# Nanobody substitutions against a Ryr domain-containing protein

The target was the ryanodine receptor Ryr domain-containing protein from an Oscillospiraceae bacterium, possibly just one domain of it.

Target sequence: MEKFDLGLAQCRARERAEGAHGEYWEYFKANGIDWTDKTNPLVANSYELWNMPREIDKCETEDDINAVLERIKELRKLVK

Starting nanobody (numbered sequentially along the chain): QVQLVESGGGLVQAGGSLRLSCGASGTISSFDRMGWYRQASGKQRELVASIYRDGRTAYADSVKGRFTISRDNAKNTVYLQMNSLKPEDTAVYYCKASGRREGQFLAYWGQGTQVTVSS

The predicted pose of the binder on its target:
Amino acid sequence: MEKFDLGLAQCRARERAEGAHGEYWEYFKANGIDWTDKTNPLVANSYELWNMPREIDKCETEDDINAVLERIKELRKLVK
Amino acid sequence: QVQLVESGGGLVQAGGSLRLSCGASGTISSFDRMGWYRQASGKQRELVASIYRDGRTAYADSVKGRFTISRDNAKNTVYLQMNSLKPEDTAVYYCKASGRREGQFLAYWGQGTQVTVSS
Repeated sequence: MEKFDLGLAQCRARERAEGAHGEYWEYFKANGIDWTDKTNPLVANSYELWNMPREIDKCETEDDINAVLERIKELRKLVK
Repeated sequence: QVQLVESGGGLVQAGGSLRLSCGASGTISSFDRMGWYRQASGKQRELVASIYRDGRTAYADSVKGRFTISRDNAKNTVYLQMNSLKPEDTAVYYCKASGRREGQFLAYWGQGTQVTVSS
């Protein structure tokens, strides 16, 4: 019947965001990218991921969580 | 550096109870959240329970109503009370601490403790 657990979904989404941020950090180290250079779109992406836990706390529905997960997935592709 | 040490695992008959403990070398109240994960042989590690700094908790569907996560900041310890154990709960249980430092998300893992539930 009811299957959506917002709190559990938020916890899992936060783990996804934290992992993705770590991938950006490793990418910056490997490529000599200044992580403070806000003119670099990848740096802006890393800041988006850093702040993602705040966005996740604002989620109220399964659709909100799914949108965040899809955004994280999109961002991860750019540093593969 | 933070070190996490799990204890309390063992062999127990189905229907029984165990209490896992995770002692930390650093102050646990400084982490954003603490959690228990488990990994059964041949399977991926999965979240069992999590507790946030503000006291919010989350549980996997498979353990709701049977397991309770708690913490004691004075003892610098996180607990997992496991009741009504089933053979399907057999796994190595790991403690994880999650936090933030200097622009990075940090995670620390314990070594794991075996829980075996016999039918």

All structures and binding effects here came from computation, so they are presumably reasonable guesses, but none was measured.

## Step 1: p.Gly103Ala

When the binder underwent p.Gly103Ala, its complex with the target was predicted to form less readily. Gly103, in CDR3, had only grazed the target's His21, Trp25 and Trp50. Alanine packed against target Trp35, and elsewhere the binder's Asp32 gained a salt bridge with target Arg14.

Those gains did not explain the decline. Possibly a methyl group buried too little surface to pay for the loss of glycine's backbone freedom. The starting design remained the running best.

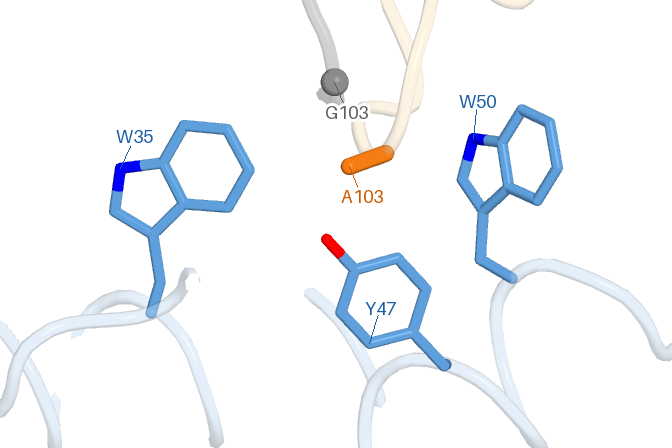
The p.Gly103Ala site with target Trp35, Tyr47 and Trp50; in the close-ups, the old side chain is gray, the new one orange and the target's residues blue. Throughout, dashed lines are the polar contacts of just the one model drawn; the description keeps to bonds found in a majority of the models.

## Step 2: p.Gln104Gly

For p.Gln104Gly, predicted affinity was severely compromised. Gln104 in CDR3 had rested against the target's Trp25, while the glycine variant could not be placed on the target with confidence.

Glycine has no side chain to lay against an indole ring, and it also makes a loop more flexible. Either effect could have mattered, but there was no reliable structure to check. Gln104 stayed.

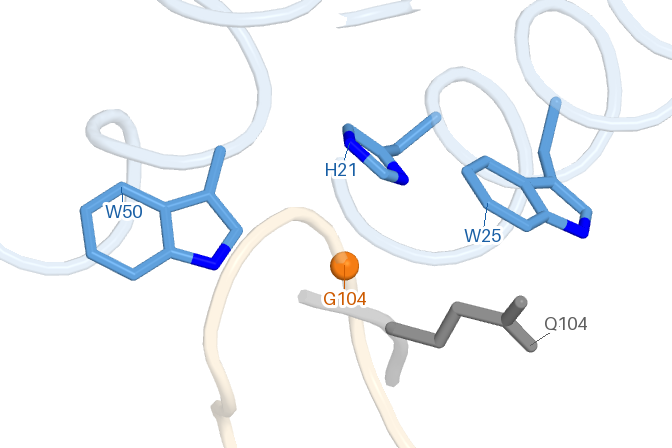
The p.Gln104Gly site with target His21, Trp25 and Trp50.

## Step 3: p.Gly103Asp

Grafting p.Gly103Asp onto the running best greatly loosened its predicted grip on the target. Where glycine had made only glancing contact, aspartate packed against target Trp25 and Trp35. The binder's Arg100 also gained a hydrogen bond to the backbone of target Trp50.

The likely problem was the charge. A carboxylate is costly to strip of water, and tryptophan rings offer little compensation, so touching more of the target need not help. The substitution was dropped.

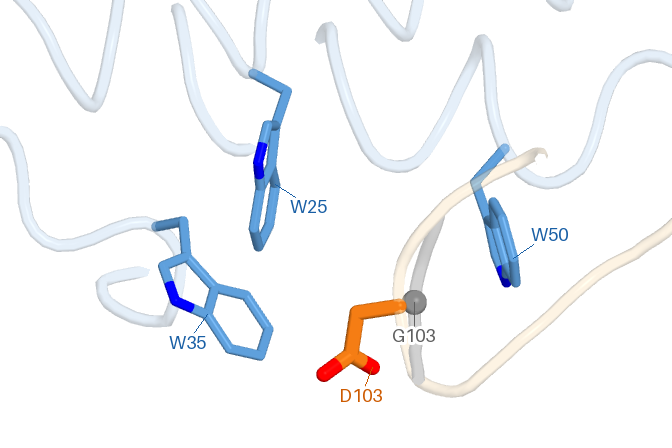
The p.Gly103Asp site with target Trp25, Trp35 and Trp50.

## Step 4: p.Phe105Tyr

With p.Phe105Tyr, the complex was expected to form far less readily. Phe105 in CDR3 had packed among the target's Glu18, His21, Trp50 and Pro53, all on helices. The tyrosine variant gave no trustworthy binding pose.

Tyrosine differs only by a hydroxyl at the tip of the ring. That suggested a snug site, with either no room for the extra oxygen or no hydrogen-bond partner for it. Phe105 was retained.

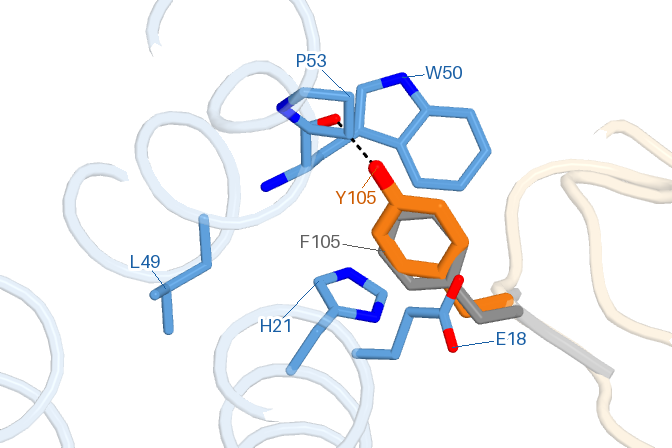
The p.Phe105Tyr site with target Glu18, His21, Leu49, Trp50 and Pro53.

## Step 5: p.Tyr52Met

The predicted affinity for p.Tyr52Met was essentially unaltered. Tyr52 in CDR2 had packed against the target's Arg14, and methionine did the same.

An arginine side chain has a hydrocarbon stem and a flat head, and either a ring or a flexible thioether can lie along it. This position apparently did not depend on tyrosine's aromaticity or hydroxyl. With nothing clearly gained, the running best kept Tyr52.

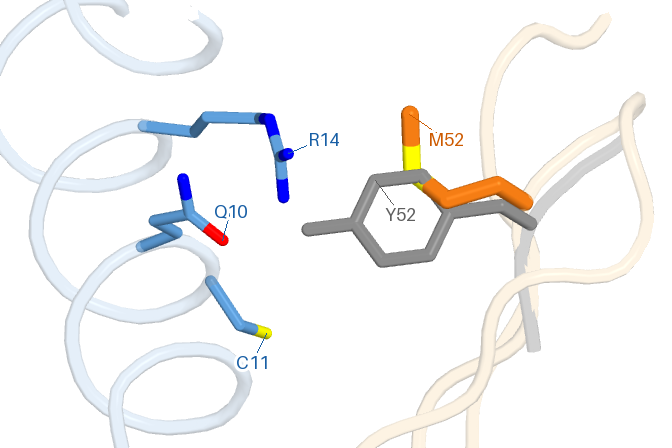
The p.Tyr52Met site with target Gln10, Cys11 and Arg14.

## Step 6: p.Arg53Glu

Putting p.Arg53Glu into the running best weakened its modelled hold on the target. Neither the arginine nor the glutamate at this CDR2 position made a consistent contact with the target, so the contacts offered no explanation.

Reversing a charge can alter longer-range electrostatics or a loop's preferred shape, though neither was demonstrated here. Arg53 stayed.

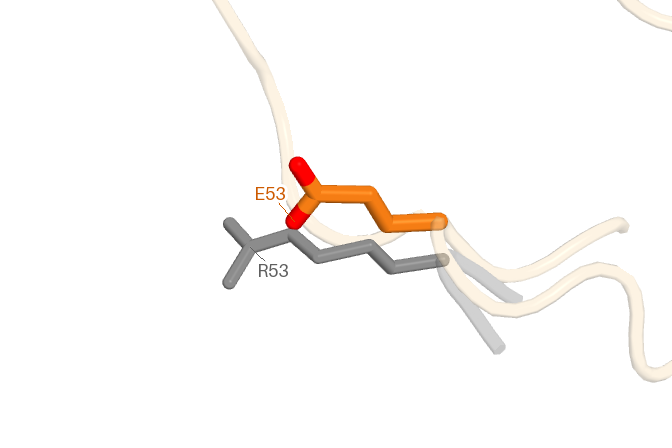
The p.Arg53Glu site, with no target residue near enough to be drawn.

## Step 7: p.Arg56Leu

Once the binder carried p.Arg56Leu, the complex was predicted to form much less readily. Arg56 in CDR2 had made a salt bridge with the target's Asp57, while also lying near the like-charged target Arg14. No dependable pose emerged for the leucine variant.

Leucine removed both the attraction and the possible repulsion. The outcome suggested that the salt bridge was worth considerably more than any relief from separating positive charges. The substitution was discarded.

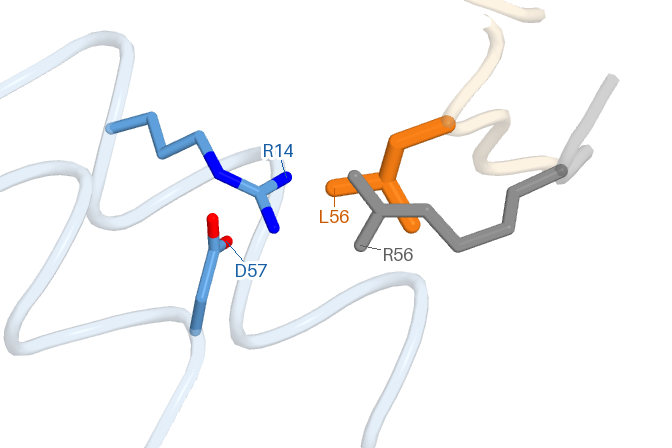
The p.Arg56Leu site with target Arg14 and Asp57.

## Step 8: p.Gly103Phe

For p.Gly103Phe, predicted affinity was greatly improved. Glycine had only brushed the target's His21, Trp25 and Trp50. Phenylalanine packed against all of these and also reached target Trp35, Ser46 and Tyr47.

These residues made up a largely aromatic pocket, built from helices and the loop carrying Trp35, which glycine had left mostly empty. A large, flat, uncharged ring could plausibly fill it and bury its walls. That reading also fitted the earlier steps, with alanine too small and aspartate too polar. The Phe103 design became the running best.

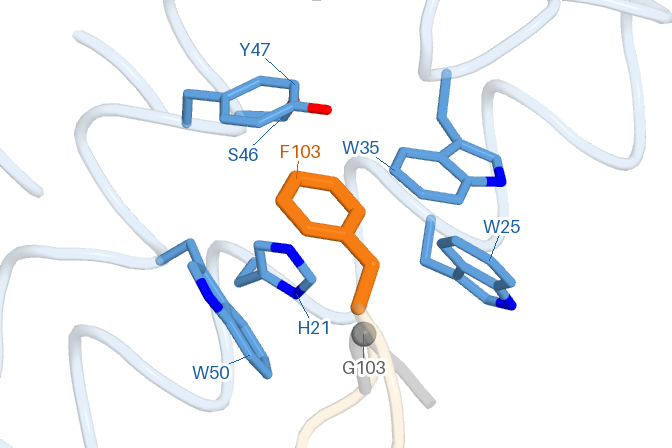
The p.Gly103Phe site with target His21, Trp25, Trp35, Ser46, Tyr47 and Trp50.

## Step 9: p.Phe103Leu

Grafting p.Phe103Leu onto the new running best loosened its predicted grip. Leucine still packed against the target's Trp35, Tyr47 and Trp50, but lost the packing that phenylalanine had made with His21, Trp25 and Ser46.

Both side chains are hydrophobic, so the difference probably came from size and shape. Leucine is shorter and branched, and it has no ring to meet the surrounding aromatics face-on or edge-on. Phe103 was kept.

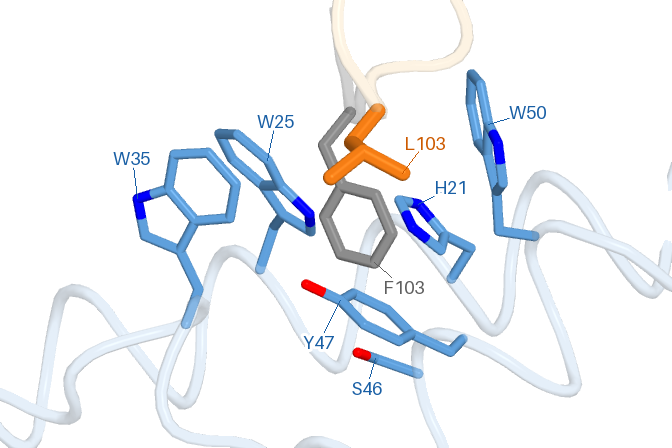
The p.Phe103Leu site with target His21, Trp25, Trp35, Ser46, Tyr47 and Trp50.

## Step 10: p.Arg33His

After p.Arg33His, the complex was expected to form far less readily. Arg33 in CDR1 had formed a salt bridge with the target's Glu18 and packed against target Arg14 despite their shared charge. Histidine did neither and packed against target Cys11 instead.

Histidine is shorter and mostly neutral at physiological pH, so it probably lacked both the reach and the charge to pair with Glu18. As at binder position 56, an arginine near the target's Arg14 seemed worth having when it had an acidic partner. Arg33 remained.

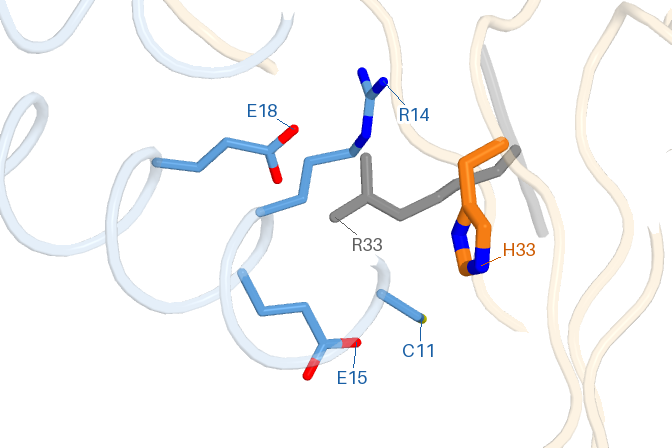
The p.Arg33His site with target Cys11, Arg14, Glu15 and Glu18.

## Step 11: p.Gln104Met

Computed affinity for p.Gln104Met was compromised. Methionine packed against the target's Trp25 just as glutamine had, so the contacts did not account for the difference.

The two side chains are similar in length, but methionine lacks the polar amide. That group may have suited a partly exposed position or helped organize CDR3. Simply touching Trp25 did not seem to be the whole job, and Gln104 stayed.

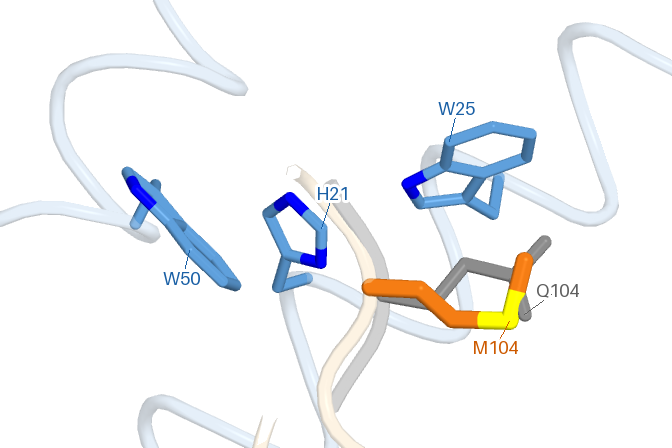
The p.Gln104Met site with target His21, Trp25 and Trp50.

## Step 12: p.Gln104Pro

Adding p.Gln104Pro to the running best sharply weakened its modelled hold on the target. Glutamine had packed against target Trp25, whereas the position of the proline variant on the target was left uncertain.

Proline restricts the backbone and removes its amide hydrogen, which could have disturbed the neighboring Phe103 and Phe105. Together with glycine and methionine, it suggested that this position needed both a suitable backbone shape and something of glutamine's side-chain chemistry. The substitution was not carried forward.

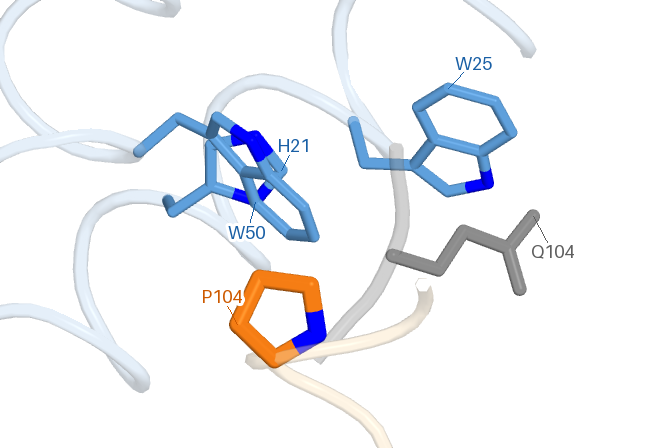
The p.Gln104Pro variant laid onto the earlier design's pose, with target His21, Trp25 and Trp50.

## Step 13: p.Ala58Leu

When the binder underwent p.Ala58Leu, the complex was predicted to form much less readily. Ala58 in CDR2 had sat in light contact with the target's helical Gly7, Leu8 and Cys11. Leucine packed against Gly7, but the binder's Arg33 lost its packing against target Arg14.

The bulkier side chain probably wedged against the helix and shifted the binder. Light contact had marked a fillable pocket at position 103, but here it seemed to mark a close approach with little room to spare. Ala58 was retained.

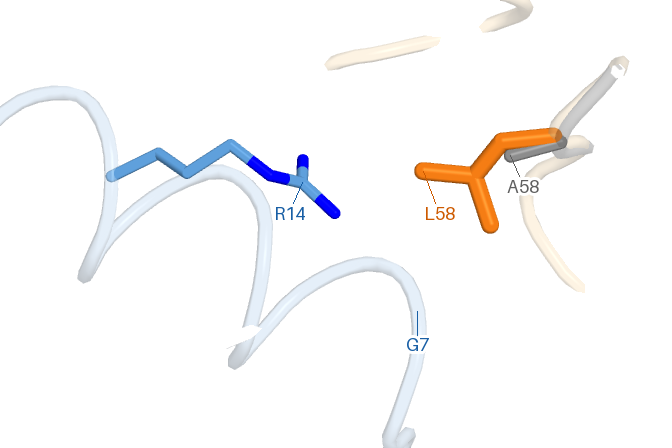
The p.Ala58Leu site, with the old binder laid onto the new pose and target Gly7 and Arg14 drawn.

## Step 14: p.Ser98Leu

For p.Ser98Leu, predicted affinity was improved. Ser98, near the start of CDR3, had made no lasting contact with the target. Leucine reached far enough to pack against target Glu18, which was also the partner of the binder's Arg33 and Phe105.

The larger side chain may have filled a gap beside that glutamate or helped support the base of the loop. The design with both Leu98 and Phe103 became the running best.

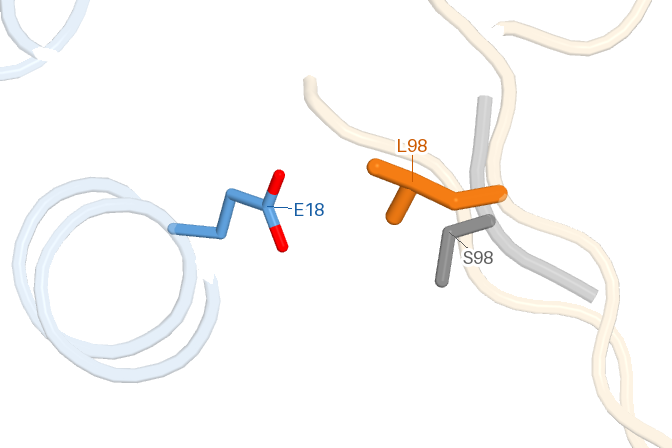
The p.Ser98Leu site with target Glu18.

## Step 15: p.Leu98Asn

Grafting p.Leu98Asn onto the running best left its predicted grip about the same. Asparagine only skimmed the target's Glu18, where leucine had packed against it, and the binder's Asp32 now lay near that like-charged glutamate.

Neither change looked favorable, so the contacts did not explain the tie. It did argue against hydrophobic packing as the sole reason for the previous gain. Leucine and asparagine have similar branched shapes, and being larger than serine may have mattered more than polarity. Leu98 stayed.

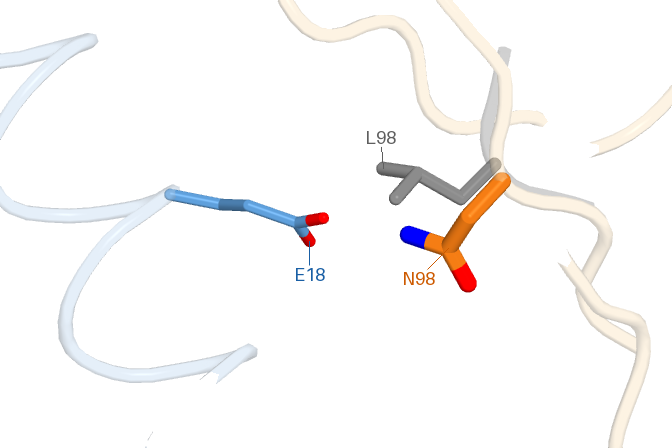
The p.Leu98Asn site with target Glu18.

## Step 16: p.Phe103Leu

With p.Phe103Leu, this time alongside Leu98, the complex was expected to form less readily. Leucine at 103 again packed against the target's Trp35, Tyr47 and Trp50 and gave up the packing with His21, Trp25 and Ser46. Its backbone made a hydrogen bond to target His21.

That bond apparently did not make up for a less completely filled pocket. The preference for phenylalanine held in both backgrounds, and Phe103 was kept.

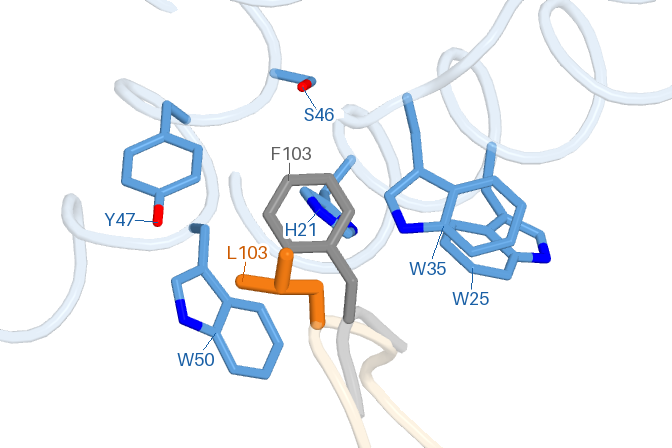
The p.Phe103Leu site in the Leu98 background, with target His21, Trp25, Trp35, Ser46, Tyr47 and Trp50.

## The final design

The best design overall was the one from step 14, carrying p.Ser98Leu and p.Gly103Phe. It was predicted to bind far better than the starting nanobody, and its interface was modelled with confidence.

Final sequence: QVQLVESGGGLVQAGGSLRLSCGASGTISSFDRMGWYRQASGKQRELVASIYRDGRTAYADSVKGRFTISRDNAKNTVYLQMNSLKPEDTAVYYCKALGRREFQFLAYWGQGTQVTVSS

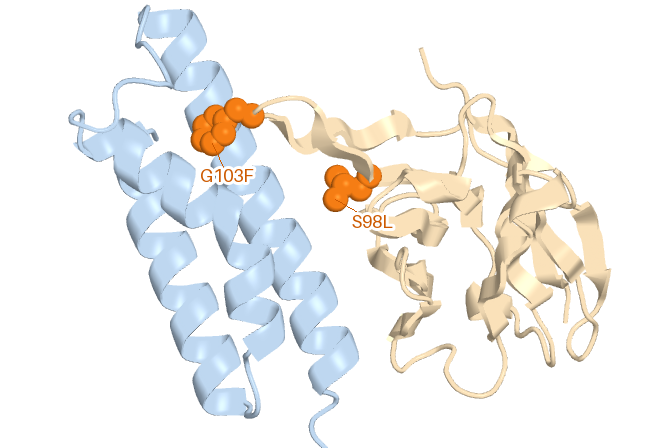
The whole final complex, with the target in pale blue, the binder in pale orange and the side chains that differ from the start as orange spheres.

## What this target wanted from a binder

Above all, the predictions favored a CDR3 that filled the target's aromatic surface. That meant phenylalanine at binder position 103, among target His21, Trp25, Trp35, Ser46, Tyr47 and Trp50, and another at 105, against Glu18, His21, Trp50 and Pro53. Between them, glutamine at 104 was preferred against target Trp25.

They also favored arginines at binder positions 33 and 56, paired with target Glu18 and Asp57, and a small residue at 58. There was more latitude at 52, where tyrosine or methionine served, and at 98, where leucine beat serine and asparagine roughly matched leucine. The binder's Tyr37 hydrogen-bonded to target Glu15, Lys64 formed a salt bridge with target Asp5, and Arg100 packed against target Trp50, but these positions were never varied.

The predictions argued against a small, acidic or aliphatic side chain at binder position 103, a ring hydroxyl at 105, and glycine, proline or methionine at 104. They likewise disfavored extra bulk at 58, a charge reversal at 53, and giving up the arginine salt bridge at either 33 or 56.